Biochemist: The target is an SCP2 domain-containing protein: MGSSSFRSPQEFREVIDQIFGLMDGDEMGPQLRDADVPQRFEFEDLDLVVNVRAARPDEDGRYIVWEWTDDVDWEPKVRMEMSSETANKYFQGKENIAMAIARRRIKTGGDIKAALALIPVVKPVYARYVDLVEREYPHLKV

The starting antibody Fv, its heavy (HC) and light (LC) chains each numbered sequentially, is: VH: QVQLVQSGAEVKKPGASVKVSCKASGYTFTSHEIHWVRQAPGQGLEWMGYIDPDDGETKYNEKFRGKATMTSDTSASTAYMELSSLRSDDTAVYYCARDSMHDINFHYWGQGTTVTVSS VL: DIVMTQSPSTLSASVGDRVTITCKASQDVGFFYAWYQQKPGKAPKLLISDLVGRASGVPSRFSGSGSGTEFTLTISSLQPDDFATYFCQQSGGGRLTFGQGTKLEIK

This is the structural model for those sequences.
């Protein structure tokens, strides 16, 4: 297992929950829900799996839902596997995701083009991640 | 606006060396690799390799290993490609190129540097 | 190495024609392929990336299609500005390769 700039898997979840929380807002959420691209992310260095999907009609007030589990009763349309370091660099503009996929820093399955088409929708997340790191998690700065 | 501006044309004799520069502007220089592509007269495009200015990592097309040396100067936001032991078949236009944030393909190109090797 | 083979090598056409240029890869390249346009004395210009679609500023008459090992560039109605050389490229894996080029000439 490689080293991680995150102090613990719990810190990683804490940071990523804030990112998904931003996506589950009125700015980005409606397009993400409408696109309906269920995704699974695996972070092998931390032994973490998160699954994200569009909110169901009975999940009032939500656009997307995410669960930290490797056991969901639905099939993801897209699977991505990467280290926590790759994820941290990506959100700070230090990792080209297409390059990372081509060079196998991100392993993928399913309809990856559908997931990559959502990147413009979530563009506001990048500046907010950098701000979050600078204010609250300076040890993650790259 | 992202720009890649290359050094001017060079005329060299066989056996000499040449160093082509590619000055980047309009973005954080260390955020993207710089690739080099060659085009011999009347020929197609040929990928030579890249440098990552963030850590100095390079990768070369094996055809150019030992011929080309790629370096960068982060304080000057400039990438360099040096060709050694020039031969007449090294005569070509040499381009630098950069990807975009979401694509591995070359969205940005320098204007090209013509290197002519003649006796 | 993944060999990219273009056809035809030269294509003569008139303004207003629909043209198709084909590129065959020696292996499946996934979504890591692209099309470039090059005019004499100029750097290549990215037209189509399978990953992101039509590049910024590229007219809608340019389209790409294909899967697996065969890819096409289509120009739906040729304009005078479209007479140029076209290259396909694969960019996956450890080494990038270009097709040999297709010269599109005025008839």
């Amino acid at each position: 297992m490689g080293s991680s700039s995150f102090r613990s898997p719990q810190e990683f979840r804490e940071v990523i929950d804030q990112i998904f929380g931003l996506m589950d807002g009125d700015e980005m959420g409606p397009q993400l829900r409408d696109a309906d691209v269920p995704q699974r992310f695996e972070f092998e260095d931390l032994d973490l799996v998160v699954n994200v999907r569009a909110a169901r009609p009975d999940e009032d007030g939500r656009y997307i839902v995410w669960e930290w589990t490797d056991d969901v009763d639905w099939e993801p349309k897209v699977r991505m596997e990467m280290s926590s370091e790759t994820a941290n660099k990506y959100f700070q503009g230090k990792e080209n995701i297409a390059m990372a996929i081509a060079r196998r820093r991100i392993k993928t399955g399913g309809d990856i083009k559908a997931a990559l088409a959502l990147i413009p929708v979530v563009k506001p997340v990048y500046a907010r991640y950098v701000d979050l790191v600078e204010r609250e998690y300076p040890h993650l700065k790259v | 606006q992202v720009q890649l501006v290359q050094s001017g044309a060079e005329v060299k004799k066989p056996g000499a060396s040449v160093k082509v520069s590619c000055k980047a502007s309009g973005y954080t220089f260390t955020s993207h690799e710089i690739h080099w592509v060659r085009q011999a007269p009347g020929q197609g495009l040929e990928w030579m390799g890249y440098i990552d200015p963030d850590d100095g990592e390079t990768k070369y097309n094996e055809k150019f290993r030992g011929k080309a040396t790629m370096t960068s100067d982060t304080s000057a936001s400039t990438a360099y490609m040096e060709l050694s032991s020039l031969r007449s078949d090294d005569t070509a236009v040499y381009y630098c190129a950069r990807d975009s944030m979401h694509d591995i393909n070359f969205h940005y190109w320098g204007q090209g540097t013509t290197v002519t090797v003649s006796s | 190495d993944i060999v990219m083979t273009q056809s035809p090598s030269t294509l003569s056409a008139s303004v207003g024609d629909r043209v198709t240029i084909t590129c065959k890869a020696s292996q499946d390249v996934g979504f890591f392929y692209a099309w470039y346009q090059q005019k004499p004395g100029k750097a290549p210009k990215l037209l189509i990336s399978d990953l992101v679609g039509r590049a910024s500023g590229v007219p809608s008459r340019f389209s790409g299609s294909g899967s697996g090992t065969e890819f096409t560039l289509t120009i739906s109605s040729l304009q005078p500005d479209d007479f140029a050389t076209y290259f396909c490229q694969q960019s996956g894996g450890g080494r990038l390769t270009f097709g040999q080029g297709t010269k599109l000439e005025i008839k």

Structural biologist: Every structure and effect on binding here is a computed prediction, not a measurement.

Biochemist: The first step puts glutamine in place of HC Met101, which has a backbone hydrogen bond with target Asn96. What happens?

Structural biologist: It is computed to be neutral, so the parent sequence keeps methionine. Glutamine only grazes Asn96 and nearby target residues, apparently offering little.

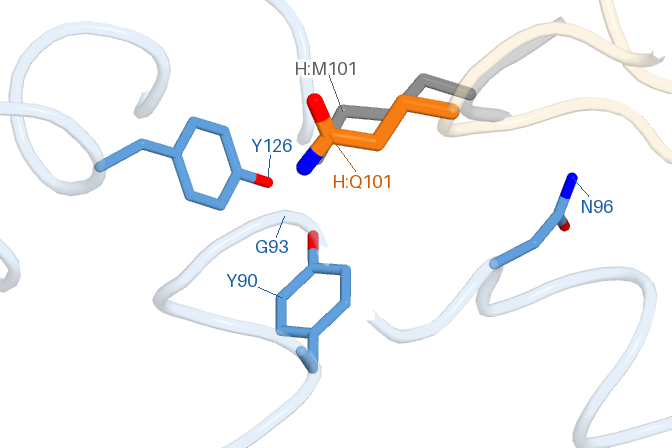
Glutamine (orange) in place of HC Met101 (gray), with target Tyr90, Gly93, Asn96 and Tyr126 (blue). Only one of the repeated predictions is pictured each time, with dashes for its possible hydrogen bonds; the text goes by what most predictions agree on, which may be fewer bonds.

Biochemist: And aspartate in place of HC Glu33, which forms a salt bridge with target Arg103?

Structural biologist: That replacement is computed to be unfavorable, and no reliable pose emerges. Aspartate keeps the charge but may be too short to reach.

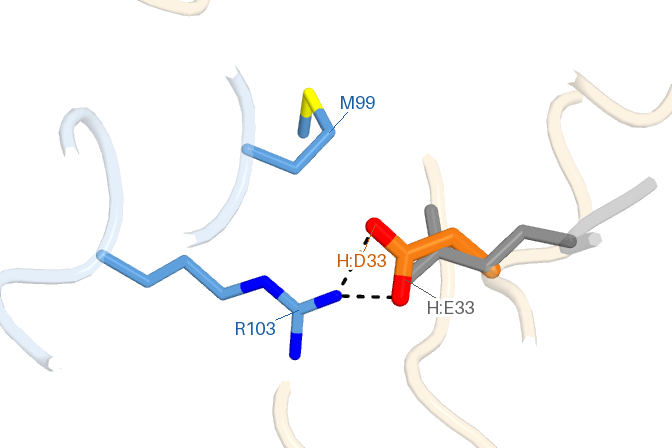
Aspartate in place of HC Glu33, with target Met99 and Arg103.

Biochemist: What about glycine in place of LC Phe31, leucine in place of LC Phe32 and isoleucine in place of LC Gly93?

Structural biologist: Phe31 rests against target Ile112 and Lys113, and Phe32 against target Ile101 and Ala102; Gly93 has no consistent partner. The set is computed to be unfavorable, with an uncertain pose. Lost aromatic packing could be responsible.

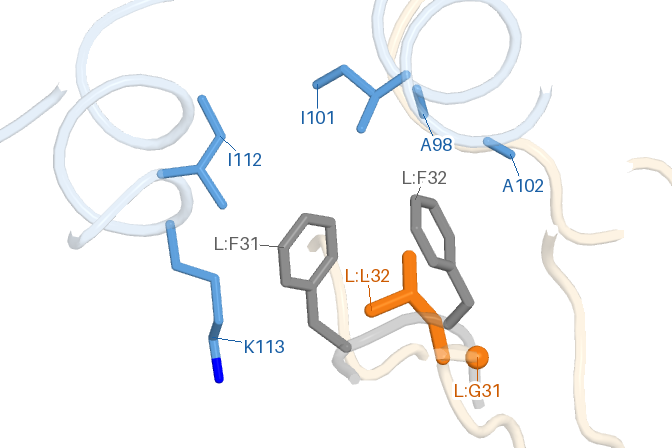
Glycine and leucine at LC 31 and 32, overlaid on the parent pose, with target Ile101, Ala102, Ile112 and Lys113.

Biochemist: Next, valine in place of HC Ile104, which touches target Met99, with tryptophan in place of that same LC Phe32?

Structural biologist: Computed to be favorable, this pair enters the parent sequence. Valine contacts target Ala98 and Met99, tryptophan covers target Ile101 and Ala102, and HC Glu33 gains contact with Met99. The pair probably fits this hydrophobic helical surface better, though neither replacement is isolated.

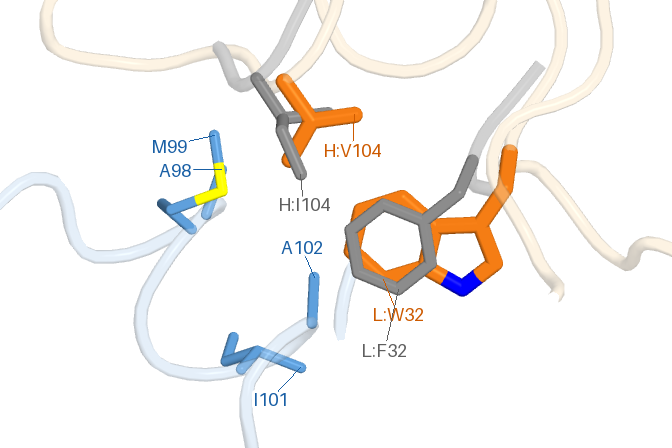
Valine at HC 104 and tryptophan at LC 32, with target Ala98, Met99, Ile101 and Ala102.

Biochemist: How about arginine in place of HC Glu33 and threonine in place of LC Asp50?

Structural biologist: Those acids pair with target Arg103 and Lys113, respectively. Replacing both is computed to be strongly unfavorable. No dependable pose results, but both salt bridges presumably vanish, and arginine may repel Arg103.

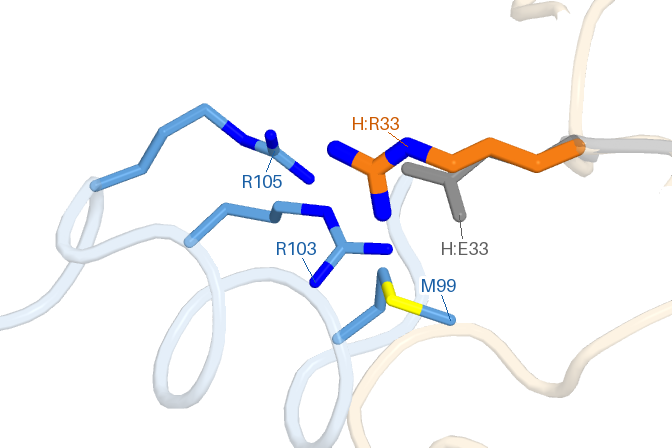
Arginine at HC 33, overlaid on the parent pose, with target Met99, Arg103 and Arg105.

Biochemist: And, in HC, valine in place of Met101, tryptophan in place of His102 and isoleucine in place of Val104?

Structural biologist: On the target, methionine touches Gly93, histidine Ile119, and the original valine Ala98 and Met99. This step is computed to be strongly unfavorable. Tryptophan might crowd the site, but the pose is too uncertain to tell.

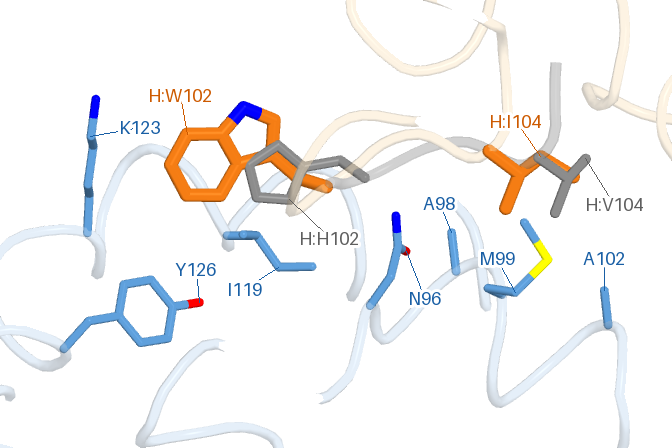
Tryptophan at HC 102 and isoleucine at HC 104, with target Asn96, Ala98, Met99 and Ile119.

Biochemist: What of asparagine in place of HC Ser31, which skims target Lys94?

Structural biologist: The effect is computed to be neutral, so serine stays. Asparagine brushes target Gly93 and Lys94, probably too lightly to matter.

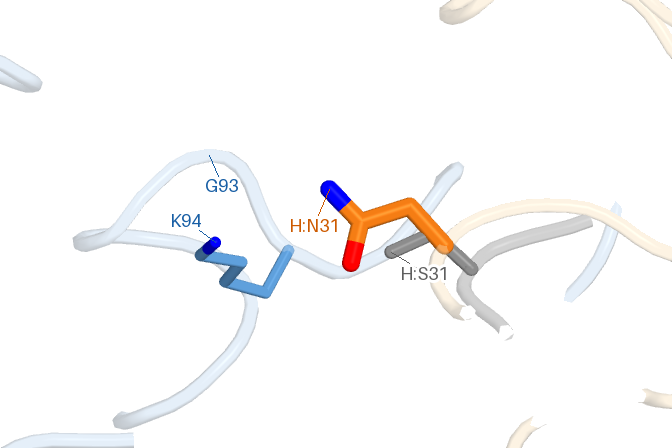
Asparagine in place of HC Ser31, with target Gly93 and Lys94.

Biochemist: And tyrosine in place of LC Leu96, which has no lasting target contact?

Structural biologist: Tyrosine is computed to be favorable and is kept. It only grazes target Met99 and Arg103, while LC Phe31 loses target Ile112 and LC Trp32 loses target Ile101. These contacts don't explain the gain.

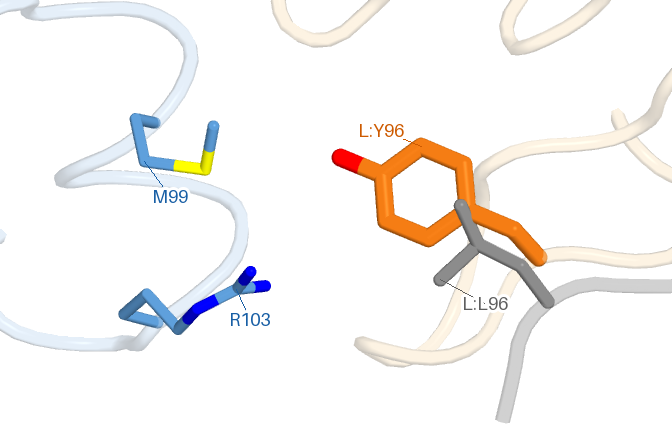
Tyrosine in place of LC Leu96, with target Met99 and Arg103.

Biochemist: HC Asp99 hydrogen-bonds to target Asn96 and touches target Met99. What does proline in its place do?

Structural biologist: It is computed to be favorable and joins the parent sequence. Proline keeps only the Met99 contact. New hydrogen bonds link HC Thr30 to target Lys94 and the backbones of LC Gly93 and target Ala102, although losses include HC Asp54's salt bridge with target Lys89. Proline may stiffen the loop in a useful shape.

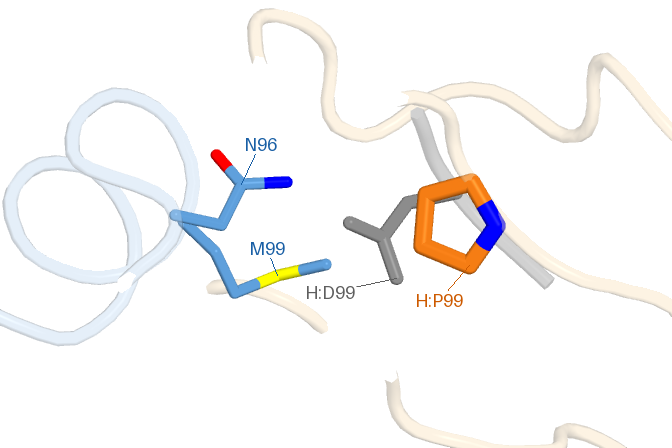
Proline in place of HC Asp99, with target Asn96 and Met99.

Biochemist: Now phenylalanine in place of LC Asp50, which holds target Lys113 by a salt bridge and a backbone hydrogen bond?

Structural biologist: That is computed to be unfavorable. The ring lies against Lys113, but both polar interactions go, as does LC Phe31's contact with that lysine. Packing seems a poor substitute for charge pairing here.

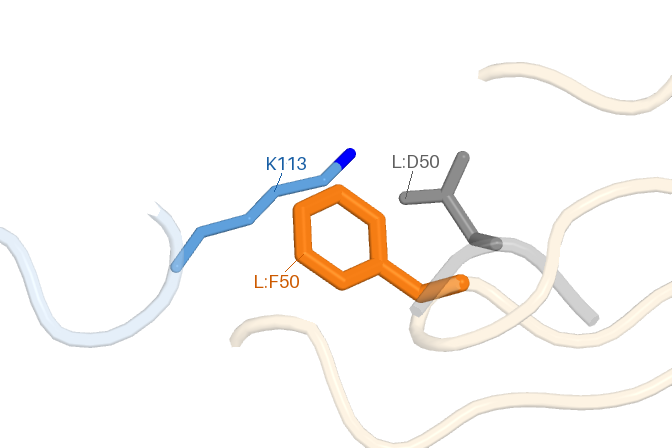
Phenylalanine in place of LC Asp50, with target Lys113.

Biochemist: What about leucine back in place of LC Tyr96, which just brushes target Met99?

Structural biologist: The reversal is computed to be unfavorable. Leucine finds no steady partner, and the HC Thr30 and LC Gly93 hydrogen bonds disappear. Tyrosine may help indirectly by positioning the binding loops.

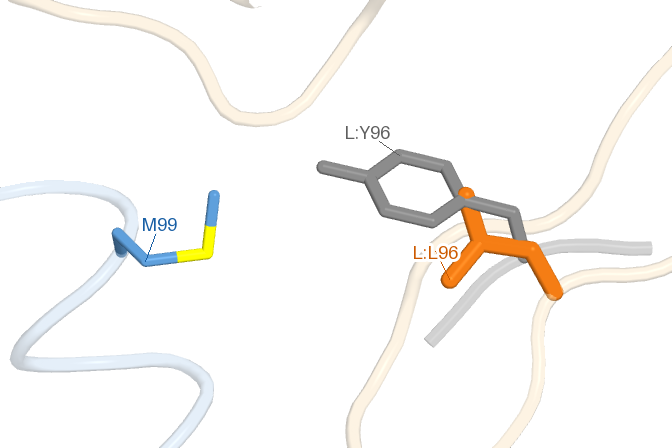
Leucine in place of LC Tyr96, with target Met99.

Biochemist: And leucine in place of HC Glu33, with threonine in place of HC Ser100?

Structural biologist: Glutamate pairs with target Arg103, and serine has a backbone hydrogen bond with target Asn96. Together the replacements are computed to be strongly unfavorable. Leucine settles against target Met99, and threonine hardly reaches Asn96. The missing salt bridge is a likely contributor, though threonine may also cost something.

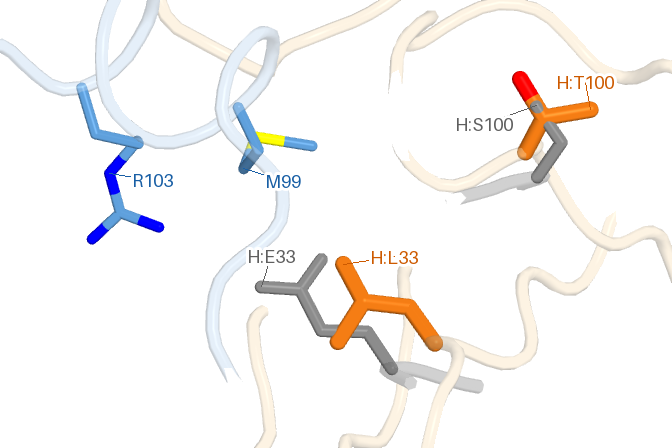
Leucine at HC 33 and threonine at HC 100, with target Met99 and Arg103.

Biochemist: How do lysine in place of HC Pro99 and threonine in place of HC His102 fare?

Structural biologist: The originals contact target Met99 and Ile119, respectively. This step is computed to be strongly unfavorable and leaves the pose unresolved. It may sacrifice both loop rigidity and histidine's packing.

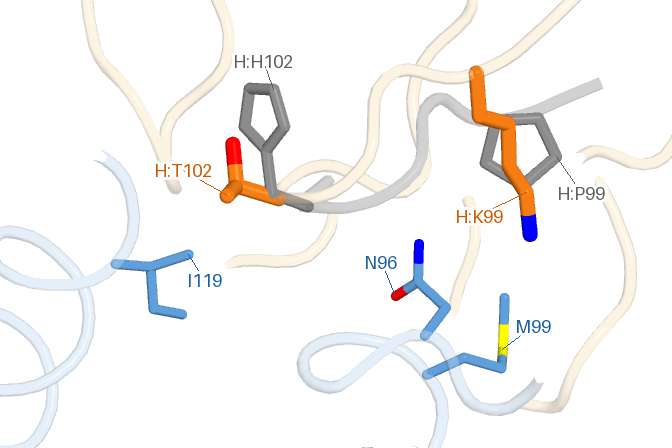
Lysine at HC 99 and threonine at HC 102, with target Asn96, Met99 and Ile119.

Biochemist: Then, in HC, asparagine in place of Ser31, aspartate in place of Ser100 and leucine in place of Met101?

Structural biologist: Ser31 skims target Gly93 and Lys94, Ser100 has its backbone bond with target Asn96, and Met101 grazes target Asn96 and Ile97. The trio is computed to be favorable and is carried forward. Asparagine packs against Lys94 and hydrogen-bonds to it, aspartate keeps the backbone bond, and leucine rests on Asn96. HC His102 gains packing with target Tyr90 and hydrogen bonds with Asn96 and Ile97. Asparagine alone is neutral in an earlier parent sequence, so any benefit from it probably depends on context.

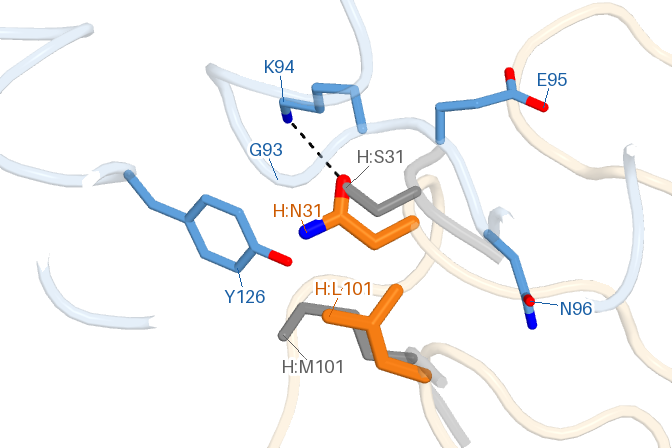
Asparagine at HC 31 and leucine at HC 101, with target Gly93, Lys94 and Asn96.

Biochemist: And isoleucine in place of HC Leu101, serine in place of HC Asp103 and threonine in place of LC Ser91?

Structural biologist: Leu101 touches target Asn96, Asp103 has a backbone hydrogen bond with it, and Ser91 grazes target Ala102. The combination is computed to be unfavorable. Serine and threonine preserve those contacts, but isoleucine disengages, and HC Asp100 and His102 lose their backbone bonds with Asn96. Isoleucine's branching near the backbone might distort the loop, though its effect isn't isolated.

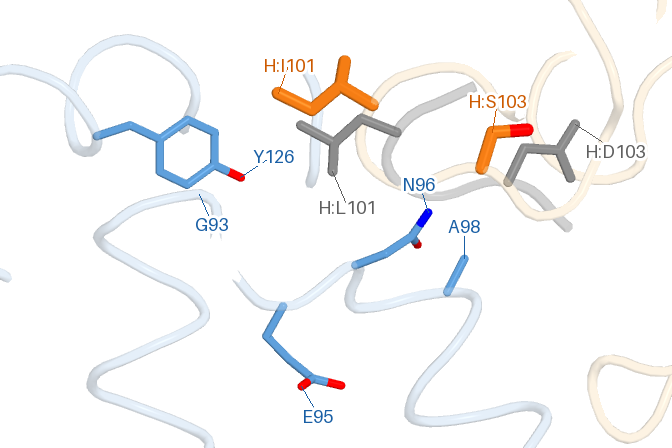
Isoleucine at HC 101 and serine at HC 103, with target Glu95, Asn96 and Ala98.

Biochemist: Which design ranks highest overall?

Structural biologist: The one with HC Asn31, Pro99, Asp100, Leu101 and Val104, plus LC Trp32 and Tyr96, is computed to be far more favorable than the start: VH: QVQLVQSGAEVKKPGASVKVSCKASGYTFTNHEIHWVRQAPGQGLEWMGYIDPDDGETKYNEKFRGKATMTSDTSASTAYMELSSLRSDDTAVYYCARPDLHDVNFHYWGQGTTVTVSS VL: DIVMTQSPSTLSASVGDRVTITCKASQDVGFWYAWYQQKPGKAPKLLISDLVGRASGVPSRFSGSGSGTEFTLTISSLQPDDFATYFCQQSGGGRYTFGQGTKLEIK

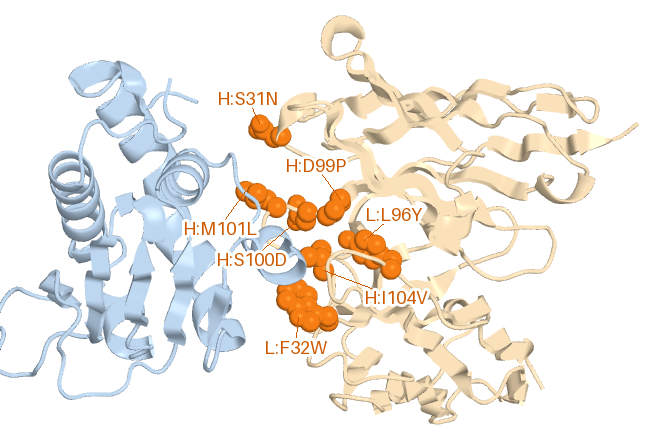
The final complex, with the target pale blue, the binder pale orange and side chains differing from the start as orange spheres.

Biochemist: What does this target want from a binder?

Structural biologist: The predictions favor acids facing its basic residues: HC Glu33 for Arg103, supported by HC Tyr50, and LC Asp50 for Lys113. Its hydrophobic helical surface suits aromatic LC Phe31 and Trp32 and nonpolar LC Leu51, HC Pro99 and HC Val104. Around target Asn96, they favor backbone hydrogen bonds from HC Asp100, His102 and Asp103, with HC Leu101 packed alongside and HC Asn31 reaching target Lys94. Tyrosine is preferred to leucine at LC 96 despite little direct contact. They argue against shortening HC Glu33 or removing either salt bridge and, more tentatively, against stripping the LC aromatics or replacing HC His102.